Q: What are the two sequences?

A: The target is a head-to-tail connector complex protein, possibly just one domain of it: MSQWDEVVEVYSAVENTDGIYAKRDWTGPVLVLSSRASVQPDRNFEMRSPERDLAQERLHVYLPYTELVDDQHRVKWRGDWYEVDGPPDLWPYGSTRHTHLIIWRAKNG

The starting binder is an antibody Fv, with each chain numbered sequentially: VH: QVQLQQPGTELVKPGASVKLSCKASGYTFNAALMHWVKQRPGQGLEWIGHIYLLKGKTNYNEKFKRMATLTVDKSSSTAYMQLSSLTSEDSAVYYCARPGPEPTSAMGYWGQGTSVTVSS VL: EIQMTQTTSSLSASLGDRVTISCRASQDMIITVNWYQQKPDGTVKLLIYYDDKLYSGVPSRFSGSGSGTDYSLTISNLEQEDIATYFCQQNTYPPYTFGGGTKLEIK

Structure prediction before any mutation:
């Protein structure tokens, strides 16, 4: 697995409890996991939706197996913030154990 | 200033249970991992497990899975580890530890440890 | 489970020396390795993360290196405060196992 040459940081919002309800606060996010990873463009998204590709960057992230990441997290990679798109795919067995994420951000900020 | 506060000592009888506390202060609780680490006298460090403080999801070293239970009380900013059915081999210092403010999942903050003595 | 082995359980060195502490993983998998210092009073501090990254506030005389199965911590210009036990840890695949420790004493 010598291709894991990137680093990604997975963050959670802070829950602010005000009475009965918890609110997510992204002004001071908390690091949950920092990991080596492989980060690759979503080539299928680029082919299927060229006009949406101009508005959105979508990436595949492969990292060592972990169950800590979910679709409510955000990912920081190379200084940019991305959202996790859907639940991660978990591959828990074999010498290639890994977790696969799809992450995205808007290109026009 | 961030502190993980643990009681200094616990004396317990063989076969009993103990619930160890780790209280966070000076830091935003609720969204990091809390790890627990065992060290027998004169021995190395053993990872027991961790708990994701926000969601309560746990992961255990199989060696400790039958005797350790990790929980969190968000309202008091306190993580707990319950150890069950203790024997003299469980006499050890037990640390809580978590990532610090740097962007790494490595354990940057450590409690001072609770010394548990199991004796008849 | 990945075992981390520190073959040298203790070593002695003189002030000002360069000291290297070794750590070996039991499997050739992509891992990240951390290094911790435990003082005689039990206080534990993180020194190195991601194999070779210096943690904030740690003196630059500490450095880490390694890849694959072989990792090391180097302390240059040894100081009295470096009397401690040093542990490696792999931090990728649970259980996040520690090495057995290397106790460093100053002659």
């Amino acid at each position: 697995m010598s291709q894991w040459d990137e680093v990604v940081e997975v963050y959670s919002a802070v829950e602010n409890t005000d009475g009965i309800y918890a609110k997510r606060d992204w002004t001071g996010p908390v690091l949950v996991l920092s990991s080596r990873a492989s980060v690759q463009p979503d080539r299928n998204f680029e082919m299927r939706s060229p006009e949406r590709d101009l508005a959105q960057e979508r990436l595949h992230v492969y990292l060592p197996y972990t169950e800590l990441v979910d679709d409510q997290h955000r990912v920081k990679w190379r200084g940019d913030w991305y959202e996790v798109d859907g639940p991660p795919d978990l591959w828990p067995y074999g010498s290639t154990r890994h977790t696969h994420l799809i992450i995205w951000r808007a290109k026009n900020g | 200033q961030v502190q993980l506060q643990q009681p200094g000592t616990e004396l317990v009888k063989p076969g009993a249970s103990v619930k160890l506390s780790c209280k966070a202060s000076g830091y935003t609780f609720n969204a990091a991992l809390m790890h627990w680490v065992k060290q027998r006298p004169g021995q190395g460090l053993e990872w027991i497990g961790h708990i994701y403080l926000l969601k309560g999801k746990t992961n255990y070293n199989e060696k400790f899975k039958r005797m350790a239970t990790l929980t969190v009380d968000k309202s008091s900013s306190t993580a707990y580890m319950q150890l069950s059915s203790l024997t003299s081999e469980d006499s050890a210092v037990y640390y809580c530890a978590r990532p610090g403010p740097e962007p790494t999942s490595a354990m940057g903050y450590w409690g001072q440890g609770t010394s548990v003595t199991v004796s008849s | 489970e990945i075992q981390m082995t520190q073959t040298t359980s203790s070593l002695s060195a003189s002030l000002g020396d360069r000291v290297t502490i070794s750590c070996r993983a039991s499997q050739d998998m992509i891992i990240t390795v951390n290094w911790y210092q435990q003082k005689p009073d039990g206080t534990v501090k993180l020194l190195i993360y991601y194999d070779d990254k210096l943690y904030s506030g740690v003196p630059s005389r500490f450095s880490g290196s390694g890849s694959g199965t072989d990792y090391s911590l180097t302390i240059s210009n040894l100081e009295q405060e470096d009397i401690a036990t040093y542990f490696c840890q792999q931090n990728t695949y649970p259980p996040y196992t520690f090495g057995g420790g290397t106790k460093l004493e100053i002659k």

Q: Where is the site?

A: It covers target strand residues V7, E9, Y11, S12, V30 to R36 and P64, with loop residues including W4, A13 to E15, E67, L68, D70, H73 and R97. Binder residues are marked heavy or light throughout. All structures and binding effects here are computed, and none has been checked by experiment.

Q: What does P to F at heavy position 103 do?

A: This CDR-H3 proline lightly contacts target E9, Y11 and L31. Predicted binding is reduced, and the variant has no reliable placement on the target. Proline's ring restricts the backbone, so the loop may depend on it for shape.

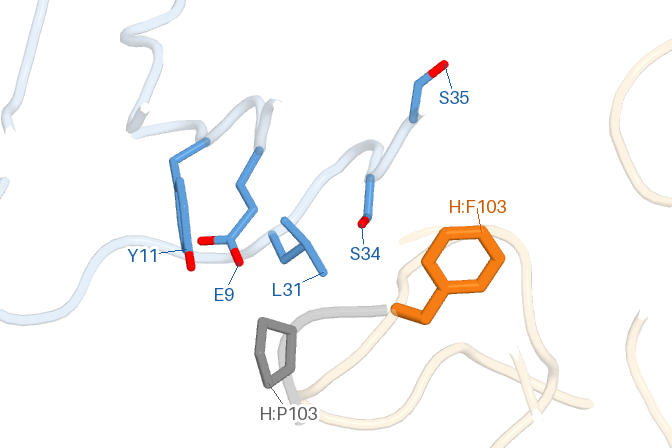
Heavy P103F overlaid on the earlier pose near target E9, Y11 and L31, with the old side chain gray, the new one orange and target residues blue. In every panel, a dashed line is a polar contact in that particular model; the description keeps to bonds found in a majority of the models.

Q: And L to I at heavy position 54?

A: The leucine, in CDR-H2, rests against target E15. Predicted binding is improved, making this the running best. Isoleucine only grazes target S12 and A13, so the contacts don't explain the gain.

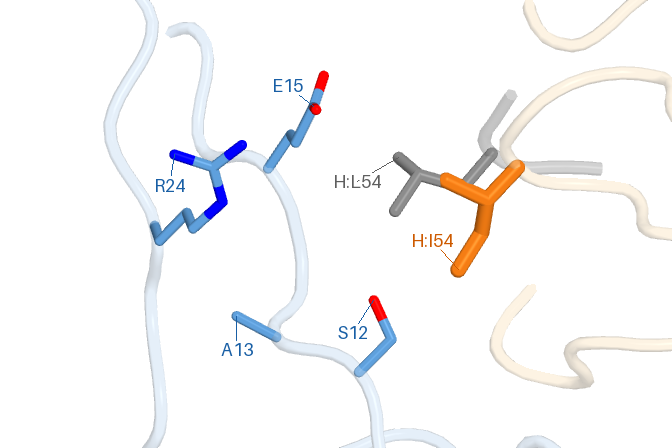
Heavy L54I with target S12, A13, E15 and R24.

Q: What about A to K at heavy position 32?

A: This CDR-H1 alanine sits against target V32. The predicted effect is strongly negative, and the complex becomes uncertain. A long, charged side chain probably cannot fit where a methyl group meets a hydrophobic strand.

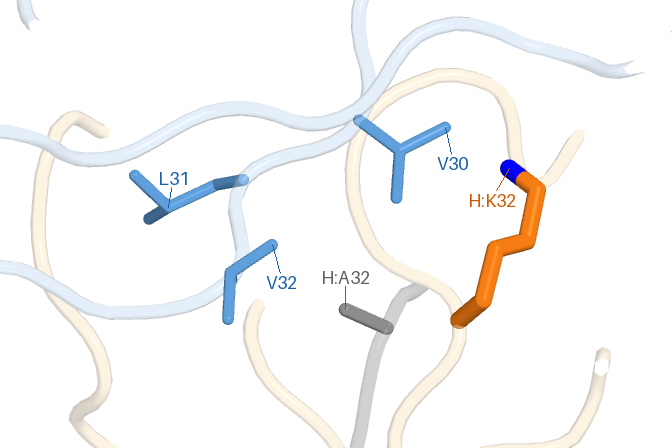
Heavy A32K overlaid on the earlier pose beside target V30, L31 and V32.

Q: How does I to E at light position 31 fare?

A: The isoleucine, in CDR-L1, hydrogen-bonds to target R36 through its backbone. The swap is expected to enhance affinity greatly and joins heavy I54 in the running best. Glutamate keeps that bond and also lies against R36, while light Y50 gains contact with R36 and light Y93 with target R97. Negative charge plausibly suits the nearby arginine, although no new salt bridge appears.

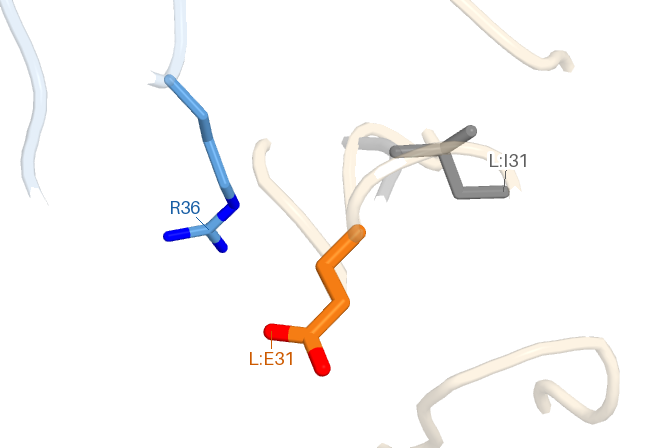
Light I31E with target R36.

Q: What happens next door, with T to D at light position 32?

A: The threonine just brushes target R36. Predicted binding is essentially unchanged, so threonine stays. Aspartate finds no lasting partner; heavy I54 gains contact with target V30, and light Y93 loses target R97. An acid near R36 seems to help only when suitably placed.

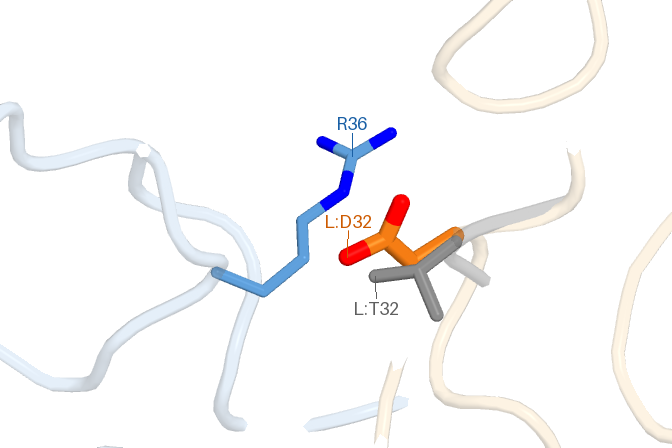
Light T32D with target R36.

Q: And A to L at heavy position 32?

A: Again the alanine is in contact with target V32. Predicted binding is sharply reduced, with no dependable pose. Leucine is hydrophobic like the valine it would face, which suggests a problem of size.

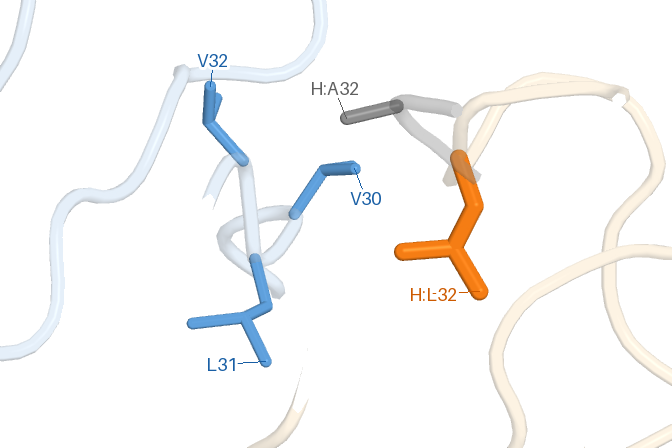
Heavy A32L with target V30, L31 and V32.

Q: What about A to N at that same heavy position?

A: Asparagine replaces the methyl group against target V32. This is expected to reduce affinity greatly, and the binder's placement is unresolved. Charged, hydrophobic and neutral polar replacements all fare alike, so the likeliest reading is that there is little room beyond alanine.

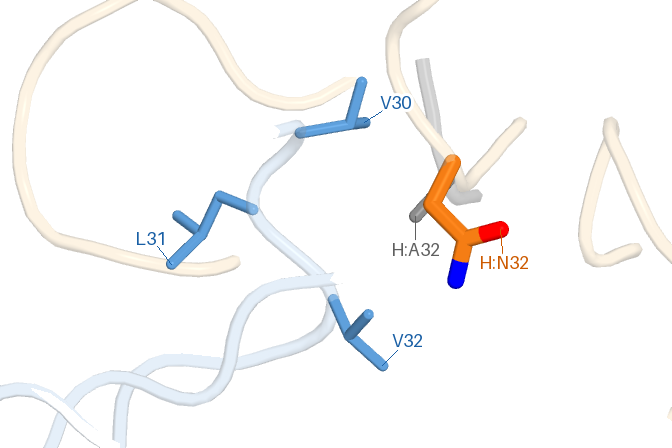
Heavy A32N overlaid on the earlier pose beside target V30, L31 and V32.

Q: What does P to V at heavy position 103 do?

A: In the running best, the proline leans on target E9 and its backbone hydrogen-bonds to target S34. The predicted effect is large and negative, leaving no trustworthy pose. Valine is close to proline in size, so with phenylalanine's result this points to lost backbone restraint more than bulk.

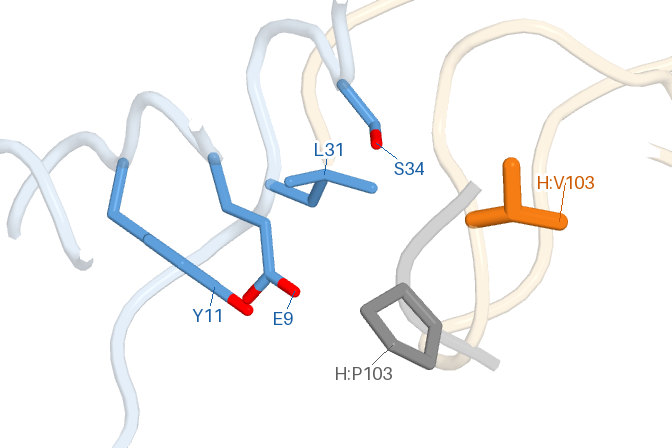
Heavy P103V overlaid on the earlier pose near target E9, Y11, L31 and S34.

Q: How about N to D at heavy position 30, together with Y to R at light position 93?

A: The asparagine, in CDR-H1, touches target V30. The tyrosine, in CDR-L3, lies against target P64 and R97 and hydrogen-bonds to the R97 backbone. Predicted binding is much reduced, and the model settles on no clear complex. Arginine might repel R97, or aspartate might sit poorly by the valine; this step cannot separate them.

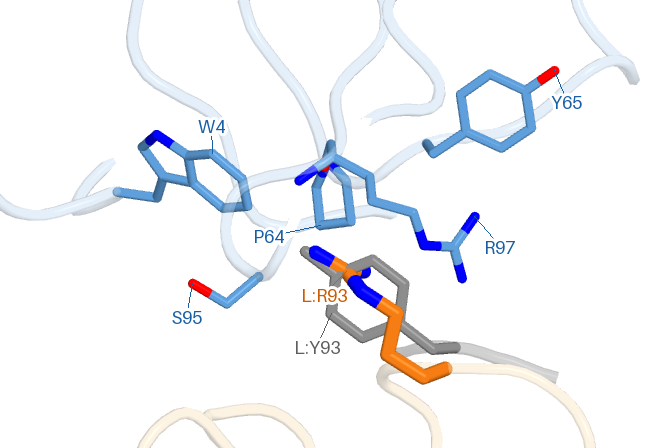
Light Y93R overlaid on the earlier pose near target W4, P64, Y65 and R97.

Q: And T to R at heavy position 104, with Y to M at light position 93?

A: The CDR-H3 threonine grazes target L31 and S34, and the tyrosine meets target P64 and R97 as before. Together the swaps have a strongly negative predicted effect, with no convincing pose. Arginine could crowd the strand, and methionine lacks tyrosine's ring and hydroxyl. Either or both may be responsible.

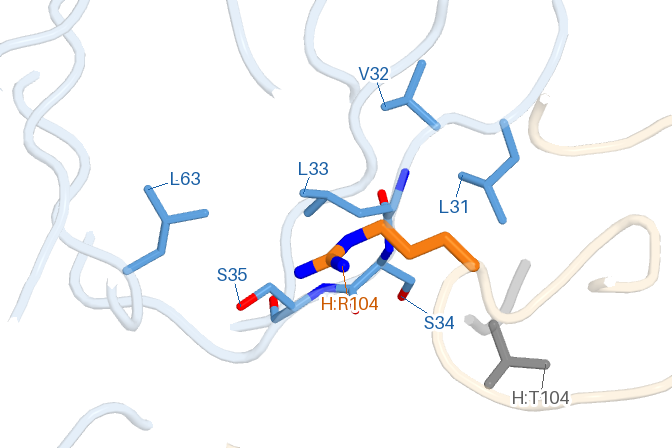
Heavy T104R overlaid on the earlier pose near target L31 to S35 and L63.

Q: What does T to A at heavy position 104 do alone?

A: It trims the threonine that lightly touches target L31 and S34. Predicted binding is greatly reduced, and the pose is again uncertain. Such faint contacts hardly explain the loss. Threonine's branching or hydroxyl may help shape CDR-H3, a role arginine would also fail to fill.

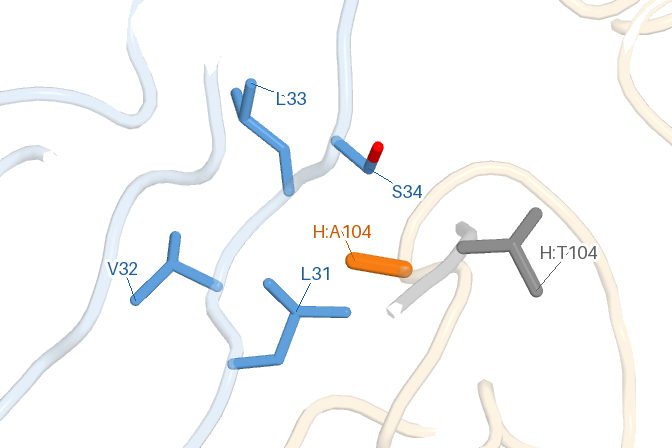
Heavy T104A overlaid on the earlier pose beside target L31 to S34.

Q: What about I to Q at heavy position 54, with Y to F at light position 50?

A: The isoleucine only skims target S12. The tyrosine, in CDR-L2, covers target V7, S34, S35 and R36, hydrogen-bonding to S34 and the S34 and S35 backbone, while its own backbone bonds to R36. The predicted effect is positive, and both swaps enter the running best alongside light E31.

Glutamine hydrogen-bonds to target S12 and the backbone of target A13 and E15. Phenylalanine gives up the hydroxyl's bonds but keeps the packing and the R36 bond. Heavy N30 gains a backbone-to-backbone bond with target L31, and the heavy S105 backbone gains a bond to target S34. An amide plausibly suits that polar patch, but neither swap can be credited alone.

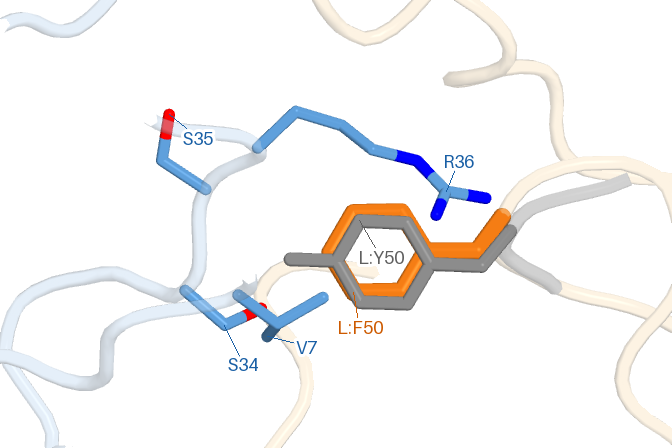
Light Y50F with target V7, S34, S35 and R36.

Q: How does Y to K at heavy position 52 fare, paired with D to S at light position 51?

A: The CDR-H2 tyrosine rests on target V32 and hydrogen-bonds to target H73; the CDR-L2 aspartate forms a salt bridge with target R36. The pair is expected to reduce affinity. Lysine merely grazes target L68 and H73, and serine holds no stable contact. Heavy N30 and A32 lose their backbone bonds to target L31, and heavy K55 switches its salt bridge from target D70 to E15. New contacts from heavy S105 and light Y93 apparently don't compensate, though each swap's share is unknown.

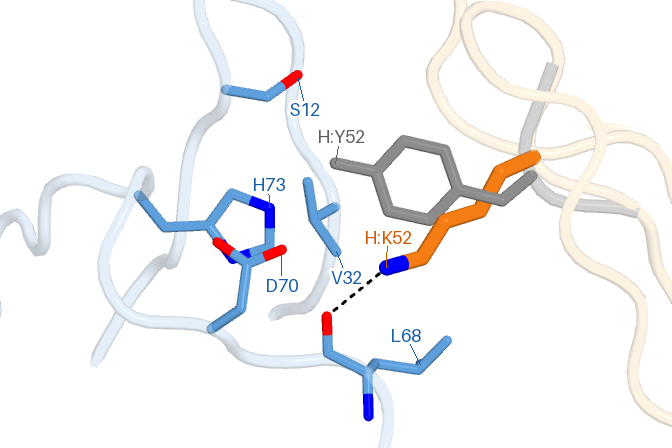
Heavy Y52K with target S12, V32, L68, D70 and H73.

Q: And S to R at heavy position 105?

A: This CDR-H3 serine hydrogen-bonds with target S34 through both backbone and side chain. Predicted binding is heavily reduced, and no credible pose emerges. Arginine is probably too large for such a close approach to the strand.

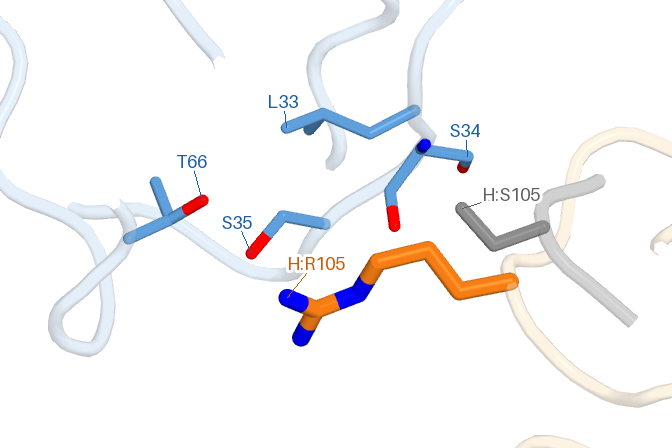
Heavy S105R overlaid on the earlier pose near target L33, S34, S35 and T66.

Q: What does T to S at light position 92 do?

A: The threonine, in CDR-L3, presses against target P64. The predicted effect is negative. Serine hardly reaches P64, although light Y93 gains contact with target Y65. The missing methyl group likely supplies useful nonpolar contact with the proline ring.

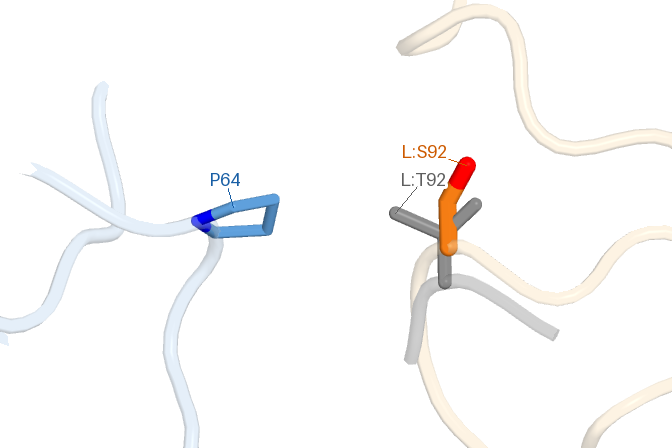
Light T92S with target P64.

Q: What about F to L at heavy position 29?

A: This CDR-H1 phenylalanine has only marginal contact with target V30. Predicted binding is about the same, and phenylalanine stays. Leucine touches V30 just as faintly, so either hydrophobic side chain seems to serve.

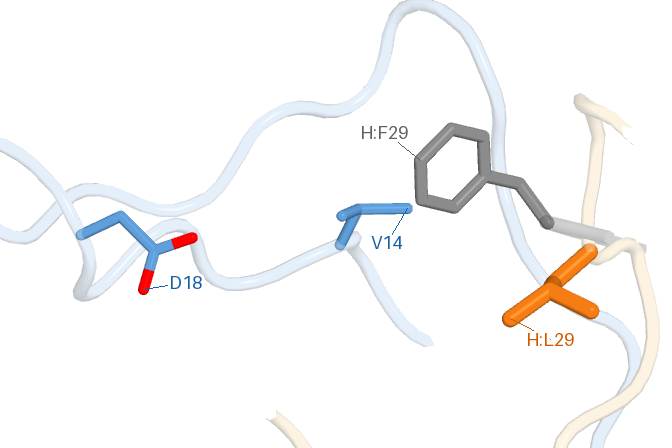
Heavy F29L with target V14 and D18.

Q: And F to R at heavy position 29, with T to G at heavy position 104?

A: The phenylalanine grazes target V30, and the threonine target L31 and S34. The combination is expected to reduce affinity substantially. Arginine makes no persistent target contact. Glycine's backbone bonds to target S34 and light E31 gains contact with target R36, but heavy S105 loses its S34 bonds. Removing threonine may suffice, given the alanine result, though a charge at heavy 29 could also disturb CDR-H1.

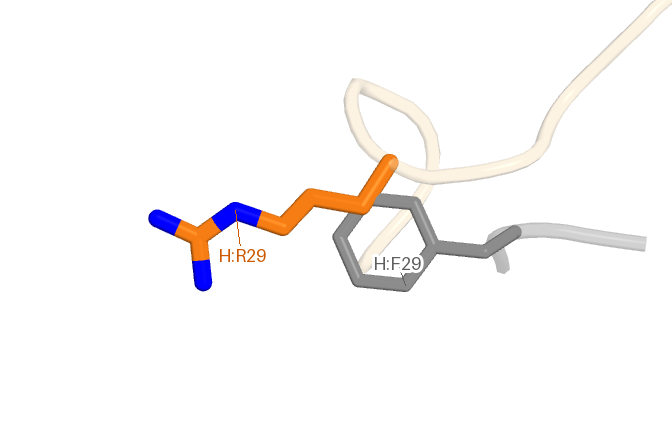
Heavy F29R, with the old binder overlaid on the new pose and no target residue near enough to draw.

Q: Which design is best overall?

A: The one carrying L to Q at heavy position 54, reached through isoleucine, I to E at light position 31 and Y to F at light position 50. Its predicted binding is greatly improved over the start, and its modelled interface is confident: VH: QVQLQQPGTELVKPGASVKLSCKASGYTFNAALMHWVKQRPGQGLEWIGHIYLQKGKTNYNEKFKRMATLTVDKSSSTAYMQLSSLTSEDSAVYYCARPGPEPTSAMGYWGQGTSVTVSS VL: EIQMTQTTSSLSASLGDRVTISCRASQDMIETVNWYQQKPDGTVKLLIYFDDKLYSGVPSRFSGSGSGTDYSLTISNLEQEDIATYFCQQNTYPPYTFGGGTKLEIK

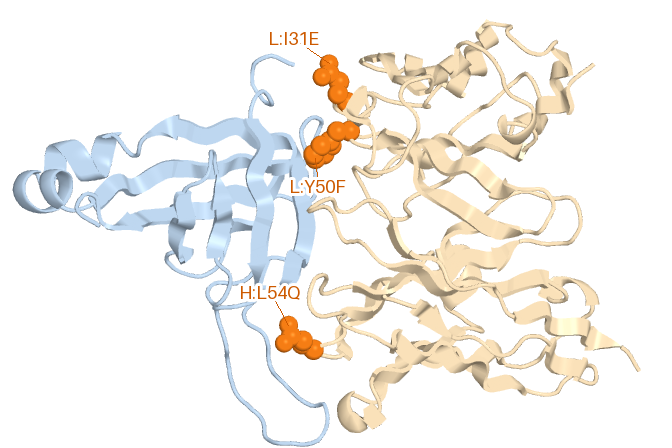
The final complex, target pale blue and binder pale orange, with side chains that differ from the start as orange spheres.

Q: What does this target want from a binder?

A: The predictions favor a close fit along the target strand from V30 to R36. Heavy N30 and A32 pair with the target L31 backbone, and heavy S105 bonds to target S34. That fit appears to need alanine at heavy 32, proline at 103, threonine at 104 and a small polar side chain at 105.

Around target R36, the predictions favor acids at light 31 and 51 and an aromatic ring at light 50, whose hydroxyl seems dispensable. Target P64 is well served by the methyl of light T92 and the ring of light Y93. In CDR-H2, the favored design has glutamine bonding to target S12 and the following loop, heavy Y52 against target V32 and H73, and heavy K55 paired with target D70. Support for light 50, 51 and 93 and heavy Y52 and Q54 comes only from modelled contacts and paired swaps.

The predictions argue against enlarging heavy 32 or 105, replacing heavy P103 or T104, and trimming light T92. They also suggest caution where contacts look faint, since such residues may hold a loop in shape.